# Replacements in a nanobody modelled against mannose-6-phosphate isomerase

The starting design is a 123-residue nanobody, modelled across strands, loops and a helix of mannose-6-phosphate isomerase from Candidatus Peregrinibacteria. All structures and outcomes here come from computation, not from an assay.

Target: MFPVLTNKAMKLRIEEAVAVLKEPWSPVEIGWFNDQVIRLALFRGEYHWHIHEREDEAFLVHNGKLTIQLRDRENIVLHAGEMGVVPKGTEHCPKCEKDTYVLMIEPATLQSEGDR

Starting design: EVQLVESGGGLVQAGGSLRLFCAASGFPDSNFTTSWLRQAPGKRREWVALILPNGNTFYADSVKDRFTISRDNAKNTVSLQMNSLKPEDTAIYFCARHATVYLYDPDSFRDYWGQGTQVTVSS

A model of the two together, with the target as the first chain:
């Protein structure tokens, strides 16, 4: 019988999770609660424009600087320690000029590449 | 070494049922989010169902109330029970195990995908 991770209170040091990120745009799950997941990824350069029709997505910058480009709206610029929320149905495209480590807090059902 | 192998696909009449299995070698599947996805001919891959390490399950609207994802820890498998099948459920079904850092083992730090199993629903 194998234990279920969520039956215990858990601690993760974000710096340790960052150390295992080797590929940009390749999120790892670092936490699970209720219907939500916390994902961590290395952002490098500019992603593609995409939309999450049914999910809001929160971005929290751990290290670096993130610009979230929004269709038909002012961009969101986030520095380390800052967060922003992209509501469902809002087309967006993250970009950064330097390697940026970002936490995403979002429903477990969210597909990171968008609803394609 | 971690491998995911899907099985249980086949041909079935509309209204029928199939049960797919995703067998994982290596670490217990209960420590990971496991997803089922599908790709129909000429269409992009779409998400179908997932089960979190906390046991919570979620489904795409198109399969809700017809499909059930579950985990068998004794067999280290995740299964997808598919009931009331429709021709539009015809696709190659893939299981995926999503990367995490909670195990602190390098084999957990990347996603793994199976090769897929064909499901064909005839009218």

Numbering is sequential along each chain, not by an antibody scheme. The binder's CDR1 lies by the target's N-terminal loop, and CDR2 meets the loops around target Asp35 and Ala108. CDR3 runs along the strand bearing target Glu29 and Trp32 and reaches the helix at target Val20. The framework adds contacts through binder Trp47 and Asp61. Each step alters the best design so far, called the parent.

## 1. P53V/F58R

P53V/F58R is flagged for a large predicted loss of affinity. In the parent, binder Pro53 rests on target Trp32, and binder Phe58 covers target Asp35, Ala108 and Thr109. The variant cannot be placed reliably, and neither replacement can be blamed alone.

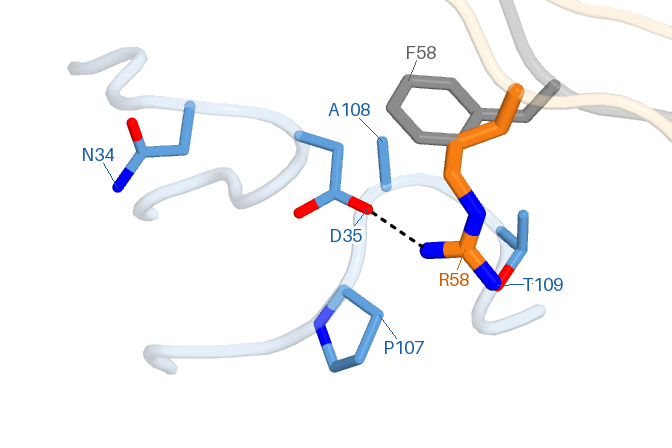
F58R near target Asp35, Ala108 and Thr109, with the old side chain gray, the new one orange and target residues blue. These views use one predicted model apiece and draw its polar contacts as dashes; a bond that most other predictions lack is treated as absent in the text.

## 2. S30F/F109M

Against the target, S30F/F109M makes for an essentially unchanged binder in the prediction. Binder Phe30 reaches target Val4, where serine had no steady partner, and binder Met109 keeps phenylalanine's contact with target Val20. Elsewhere, binder Phe58 leaves target Ala108. The replacements may be neutral or may cancel, and neither is kept.

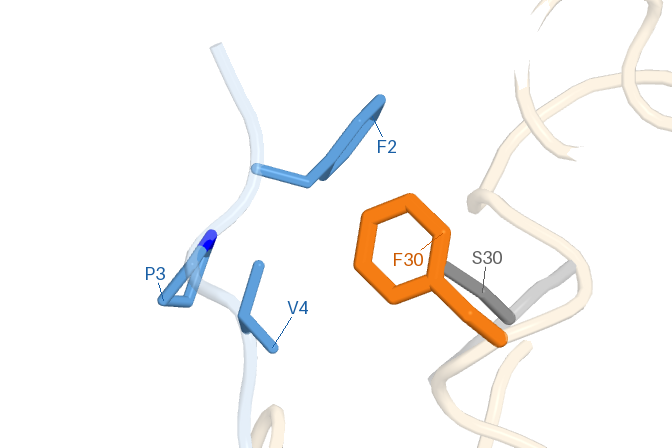
S30F beside target Phe2, Pro3 and Val4.

## 3. T33I

For the T33I variant, predicted affinity falls far below the parent's. Binder Thr33 hydrogen-bonds to target Glu29 and Trp32, while the variant has no dependable pose. Isoleucine keeps threonine's branching but lacks its hydroxyl, which probably accounts for the loss.

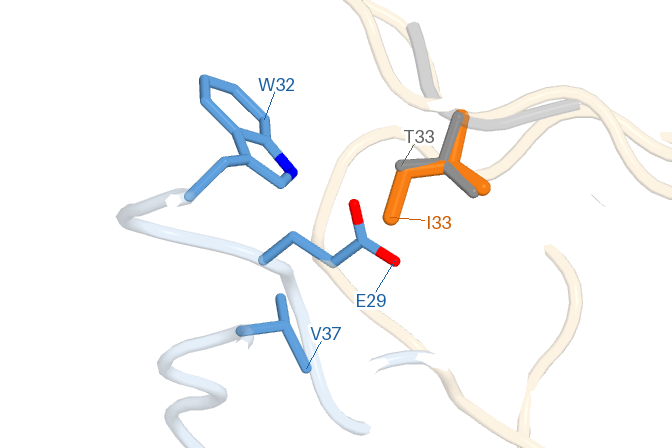
T33I laid onto the parent's pose, with target Glu29, Trp32 and Val37.

## 4. P53E

Modelled binding deteriorates sharply after P53E. The proline ring gives target Trp32 a compact, rigid surface to lie against. Flexible, charged glutamate is plausibly a poor substitute, although the variant's placement is too uncertain to show its contacts.

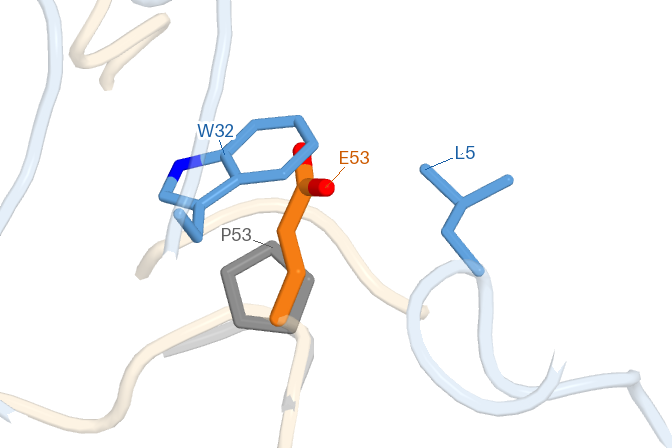
P53E laid onto the parent's pose, with target Leu5 and Trp32.

## 5. T33A

T33A leaves the binder's predicted hold on the target much looser. Alanine's side chain cannot hydrogen-bond to target Glu29 or Trp32, and no convincing complex emerges. Since smaller and larger nonpolar residues both fare badly, the missing hydroxyl is a likelier cause than size.

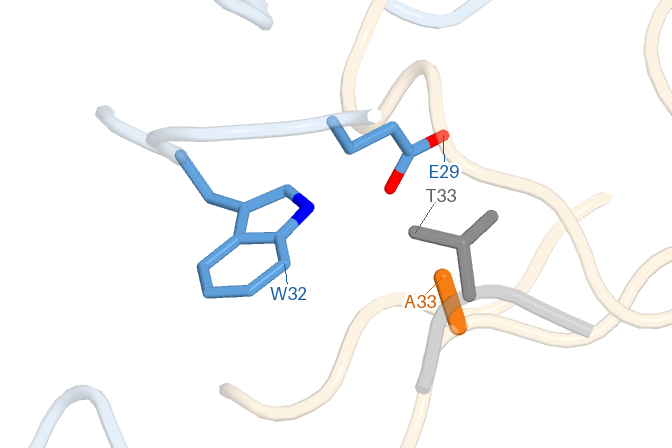
T33A laid onto the parent's pose, with target Glu29 and Trp32.

## 6. F109R

F109R is flagged for a predicted loss of affinity. Binder Phe109 lies against target Val20, but where arginine would sit is unclear. Methionine kept this contact in step 2, suggesting that this nonpolar spot on the helix accepts a long hydrophobic side chain more readily than a charged one.

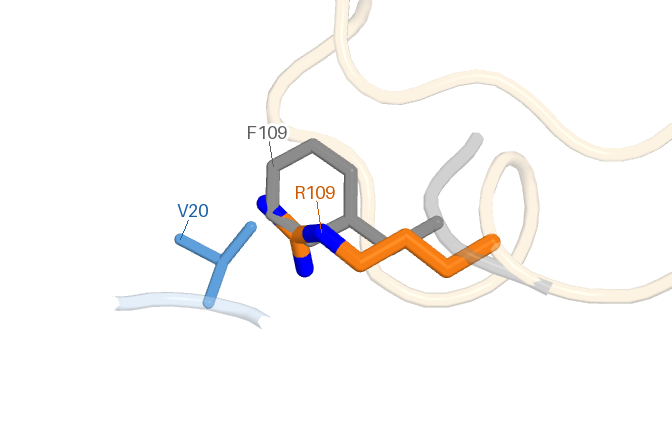
F109R beside target Val20.

## 7. P53Y/T100N

P53Y/T100N is expected to make for a worse binder. In the parent, binder Pro53 and Thr100 both touch target Trp32, and Thr100 also hydrogen-bonds to the backbone of target Glu29. Either replacement could disturb the fit around the tryptophan, but their effects cannot be separated and the variant's pose is uncertain.

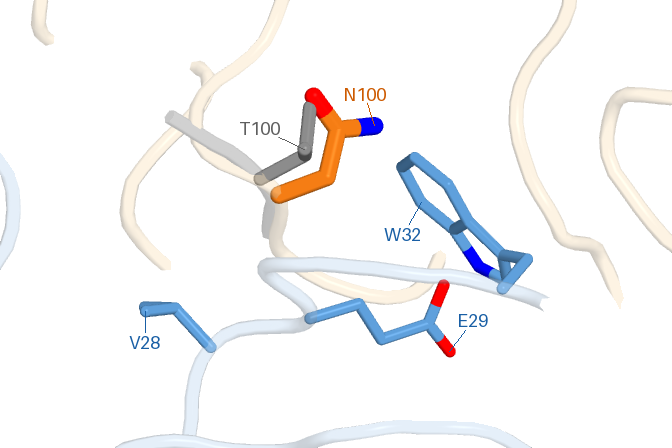
T100N with target Val28, Glu29 and Trp32.

## 8. L52Y

For the L52Y variant, computed affinity falls steeply. Binder Leu52 sits against target Ala108, and the variant finds no well-defined position. Tyrosine's long, rigid ring may be too bulky for this space.

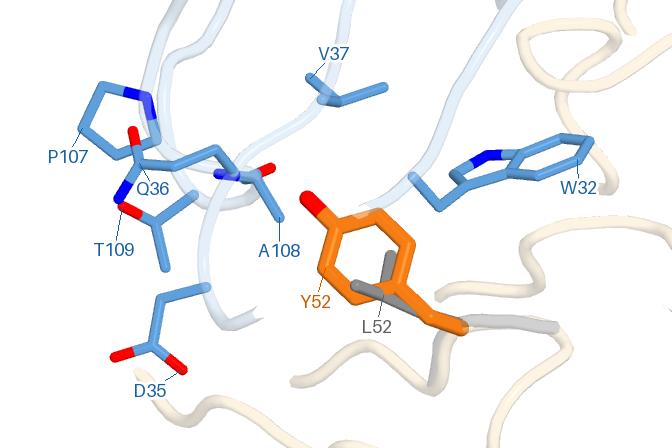
L52Y laid onto the parent's pose, with target residues including Trp32, Asp35 and Ala108.

## 9. L52I

Predicted binding improves after L52I, and the variant becomes the parent. Isoleucine touches target Ala108 as leucine did, while nearby binder Asn56 gains a hydrogen bond to target Asp35. Moving the branch point without adding volume may let CDR2 settle more favorably.

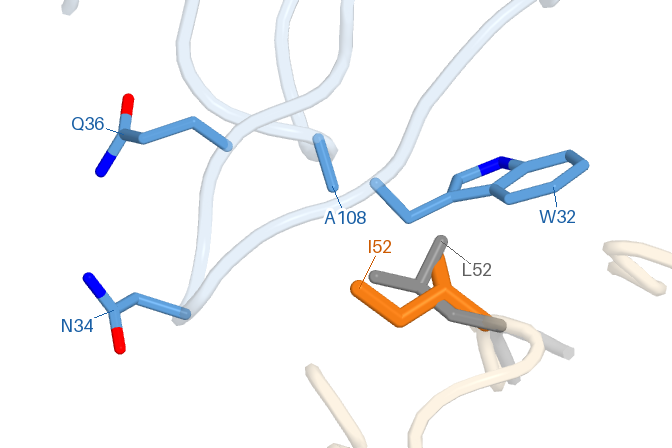
L52I with target Trp32, Asn34, Gln36 and Ala108.

## 10. D29V/Y102L

D29V/Y102L leaves the modelled hold tighter, and both replacements join L52I in the parent. Binder position 29 has no steady target contact before or after. Binder Leu102 keeps tyrosine's contacts with target Leu5, Ile30 and Trp32, picks up target Leu12, and gives up a hydrogen bond to the backbone of target Ile30. Binder Ile52 loses touch with target Ala108. Leucine may suit the hydrophobic patch better, but an indirect effect of D29V cannot be excluded.

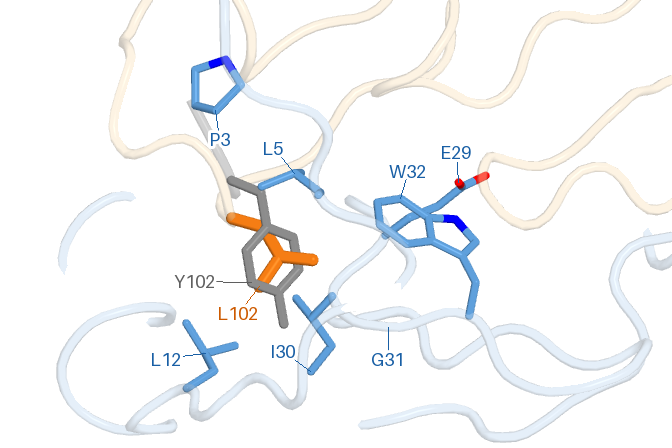
Y102L among target residues including Leu5, Leu12, Ile30 and Trp32.

## 11. N31E

N31E is flagged as making little difference to predicted affinity and is not kept. In the current parent, binder Asn31 hydrogen-bonds to the backbone of target Pro3 and Leu5, whereas glutamate only rests against Leu5. Binder Leu102 loses target Leu12, Ile30 and Trp32, while binder Val101 gains target Ile30 and binder Leu103 gains target Glu16. These shifts do not readily explain the level outcome.

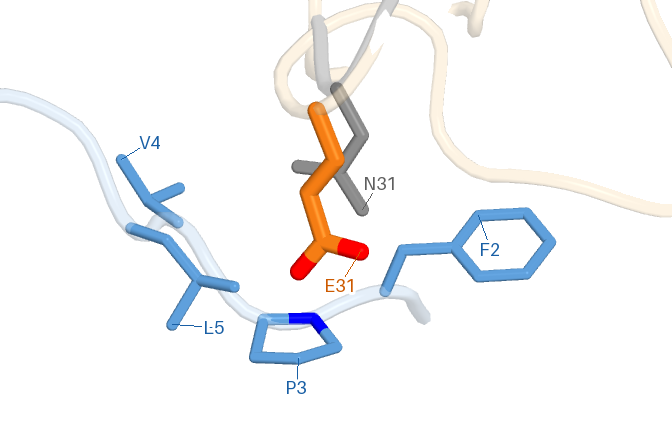
N31E beside target Phe2, Pro3, Val4 and Leu5.

## 12. L103F

Against the target, L103F is predicted to make for a better binder, and it is carried forward. Binder Leu103 touches target Leu5, and phenylalanine extends that contact to target Pro3. The broad aromatic face probably covers more of the nonpolar surface on the target's N-terminal loop.

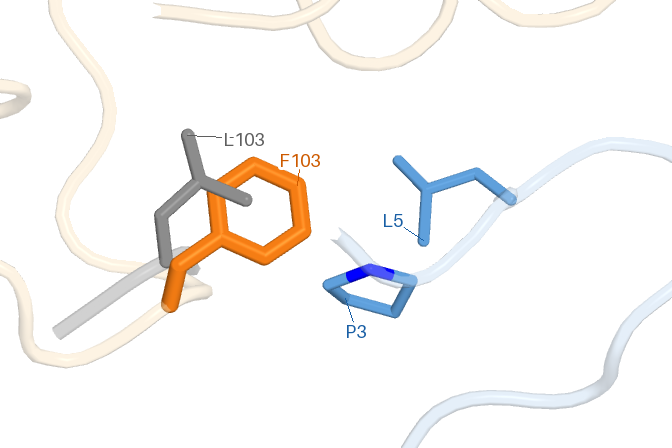
L103F with target Pro3 and Leu5.

## 13. F58V

For the F58V variant, expected affinity drops far below the parent's. Binder Phe58 spans target Asp35, Ala108 and Thr109, but valine reaches only Thr109, and binder Asn56 loses its hydrogen bond to target Asp35. New contacts elsewhere, including a hydrogen bond from binder Arg44 to the backbone of target Asp115, do not compensate. Valine appears too short to bridge the two target loops.

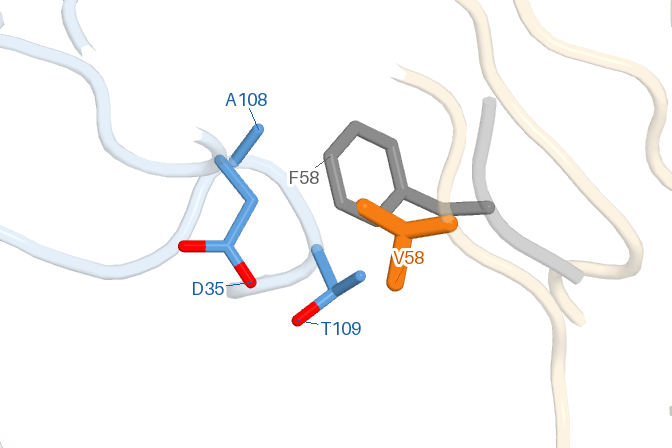
F58V with target Asp35, Ala108 and Thr109.

## 14. T33N

Computed binding deteriorates greatly after T33N. The parent's hydrogen bonds to target Glu29 and Trp32 cannot be traced in the variant, which lacks a trustworthy pose. Asparagine is polar yet fares badly, like isoleucine and alanine, so the site seems to depend on the precise placement of threonine's hydroxyl.

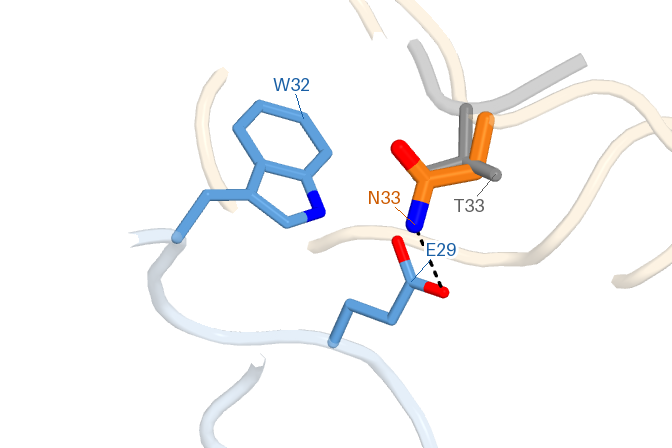
T33N with target Glu29 and Trp32.

## 15. F58H/T100I

F58H/T100I leaves the predicted hold far looser than the parent's. Binder His58 still touches target Asp35 and Thr109 and adds a hydrogen bond to Asp35, but loses target Ala108. Binder Ile100 stays on target Trp32 without threonine's hydrogen bond to the backbone of target Glu29, which now pairs with the backbone of binder Val101. Reduced nonpolar coverage, the missing hydroxyl or both may be responsible.

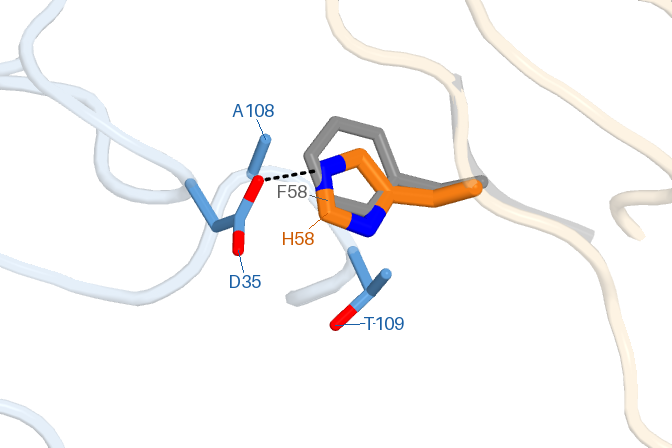
F58H with target Asp35, Ala108 and Thr109.

## 16. P53L

P53L is flagged for a large loss of modelled affinity. Leucine still touches target Trp32, and binder Ser108 gains a contact with target Phe2, so the contacts do not explain the drop. Every variant lacking Pro53 does worse, which suggests that proline's compact shape or its restraint of the CDR2 backbone matters.

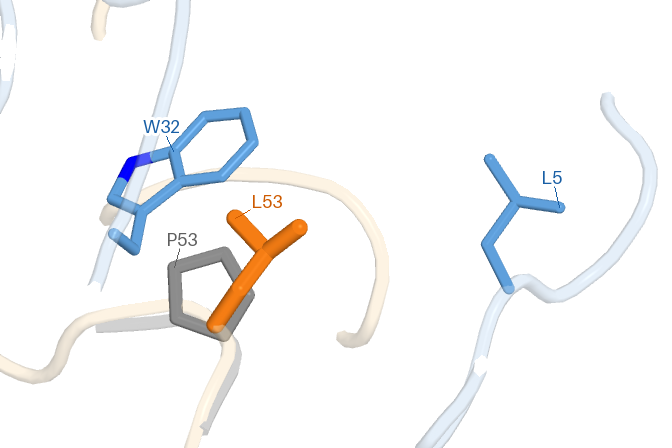
P53L with target Leu5 and Trp32.

## 17. F109V

F109V makes for a worse binder in the prediction. Where binder Phe109 rests on target Val20, valine only grazes target Val20 and Val28. Taken with the methionine and arginine variants, this suggests that the position needs both reach and hydrophobicity.

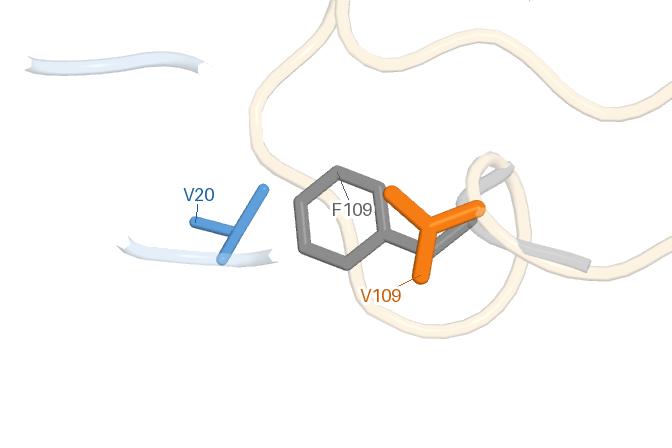
F109V beside target Val20.

## The best design and what the target favors

The best design carries D29V/L52I/Y102L/L103F. It is predicted to bind far better than the start, and its interface is modelled with confidence.

Final design: EVQLVESGGGLVQAGGSLRLFCAASGFPVSNFTTSWLRQAPGKRREWVALIIPNGNTFYADSVKDRFTISRDNAKNTVSLQMNSLKPEDTAIYFCARHATVLFYDPDSFRDYWGQGTQVTVSS

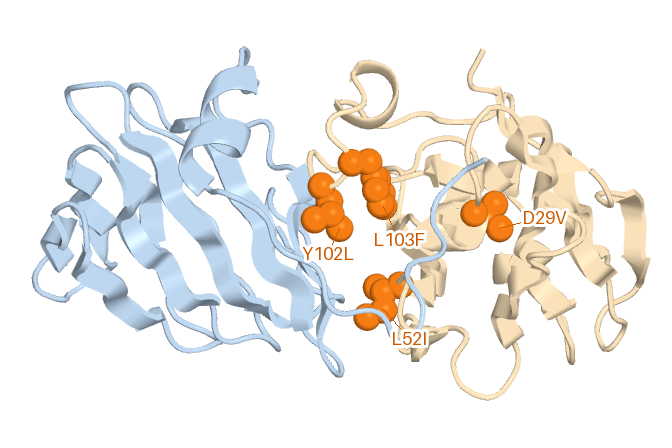
The final complex, with the target pale blue, the binder pale orange and side chains that differ from the start as orange spheres.

The predictions favor a binder centered on target Glu29 and Trp32. Binder Thr33 supplies a well-placed hydroxyl there, and binder Pro53 a compact ring. Binder His98, Ala99 and Thr100 add hydrogen bonds to target Glu29, though none is tested alone. In CDR2, the preferred residues are isoleucine at 52, which ends up against target Trp32, and phenylalanine at 58, which bridges the loops at target Asp35 and Ala108.

Around this center, the predictions favor hydrophobic side chains with enough reach: binder Phe103 on target Pro3 and Leu5, and phenylalanine or perhaps methionine at binder position 109 on target Val20. Binder Leu102 sits on the patch of target Leu5, Leu12 and Trp32, although its benefit is seen only together with Val29 on the binder. Binder positions 30 and 31 appear more tolerant. The changes to avoid in the binder, as modelled, are replacing Thr33 or Pro53, placing a bulky ring at 52, shortening the side chain at 58 or 109, and putting a charged residue such as arginine at 109.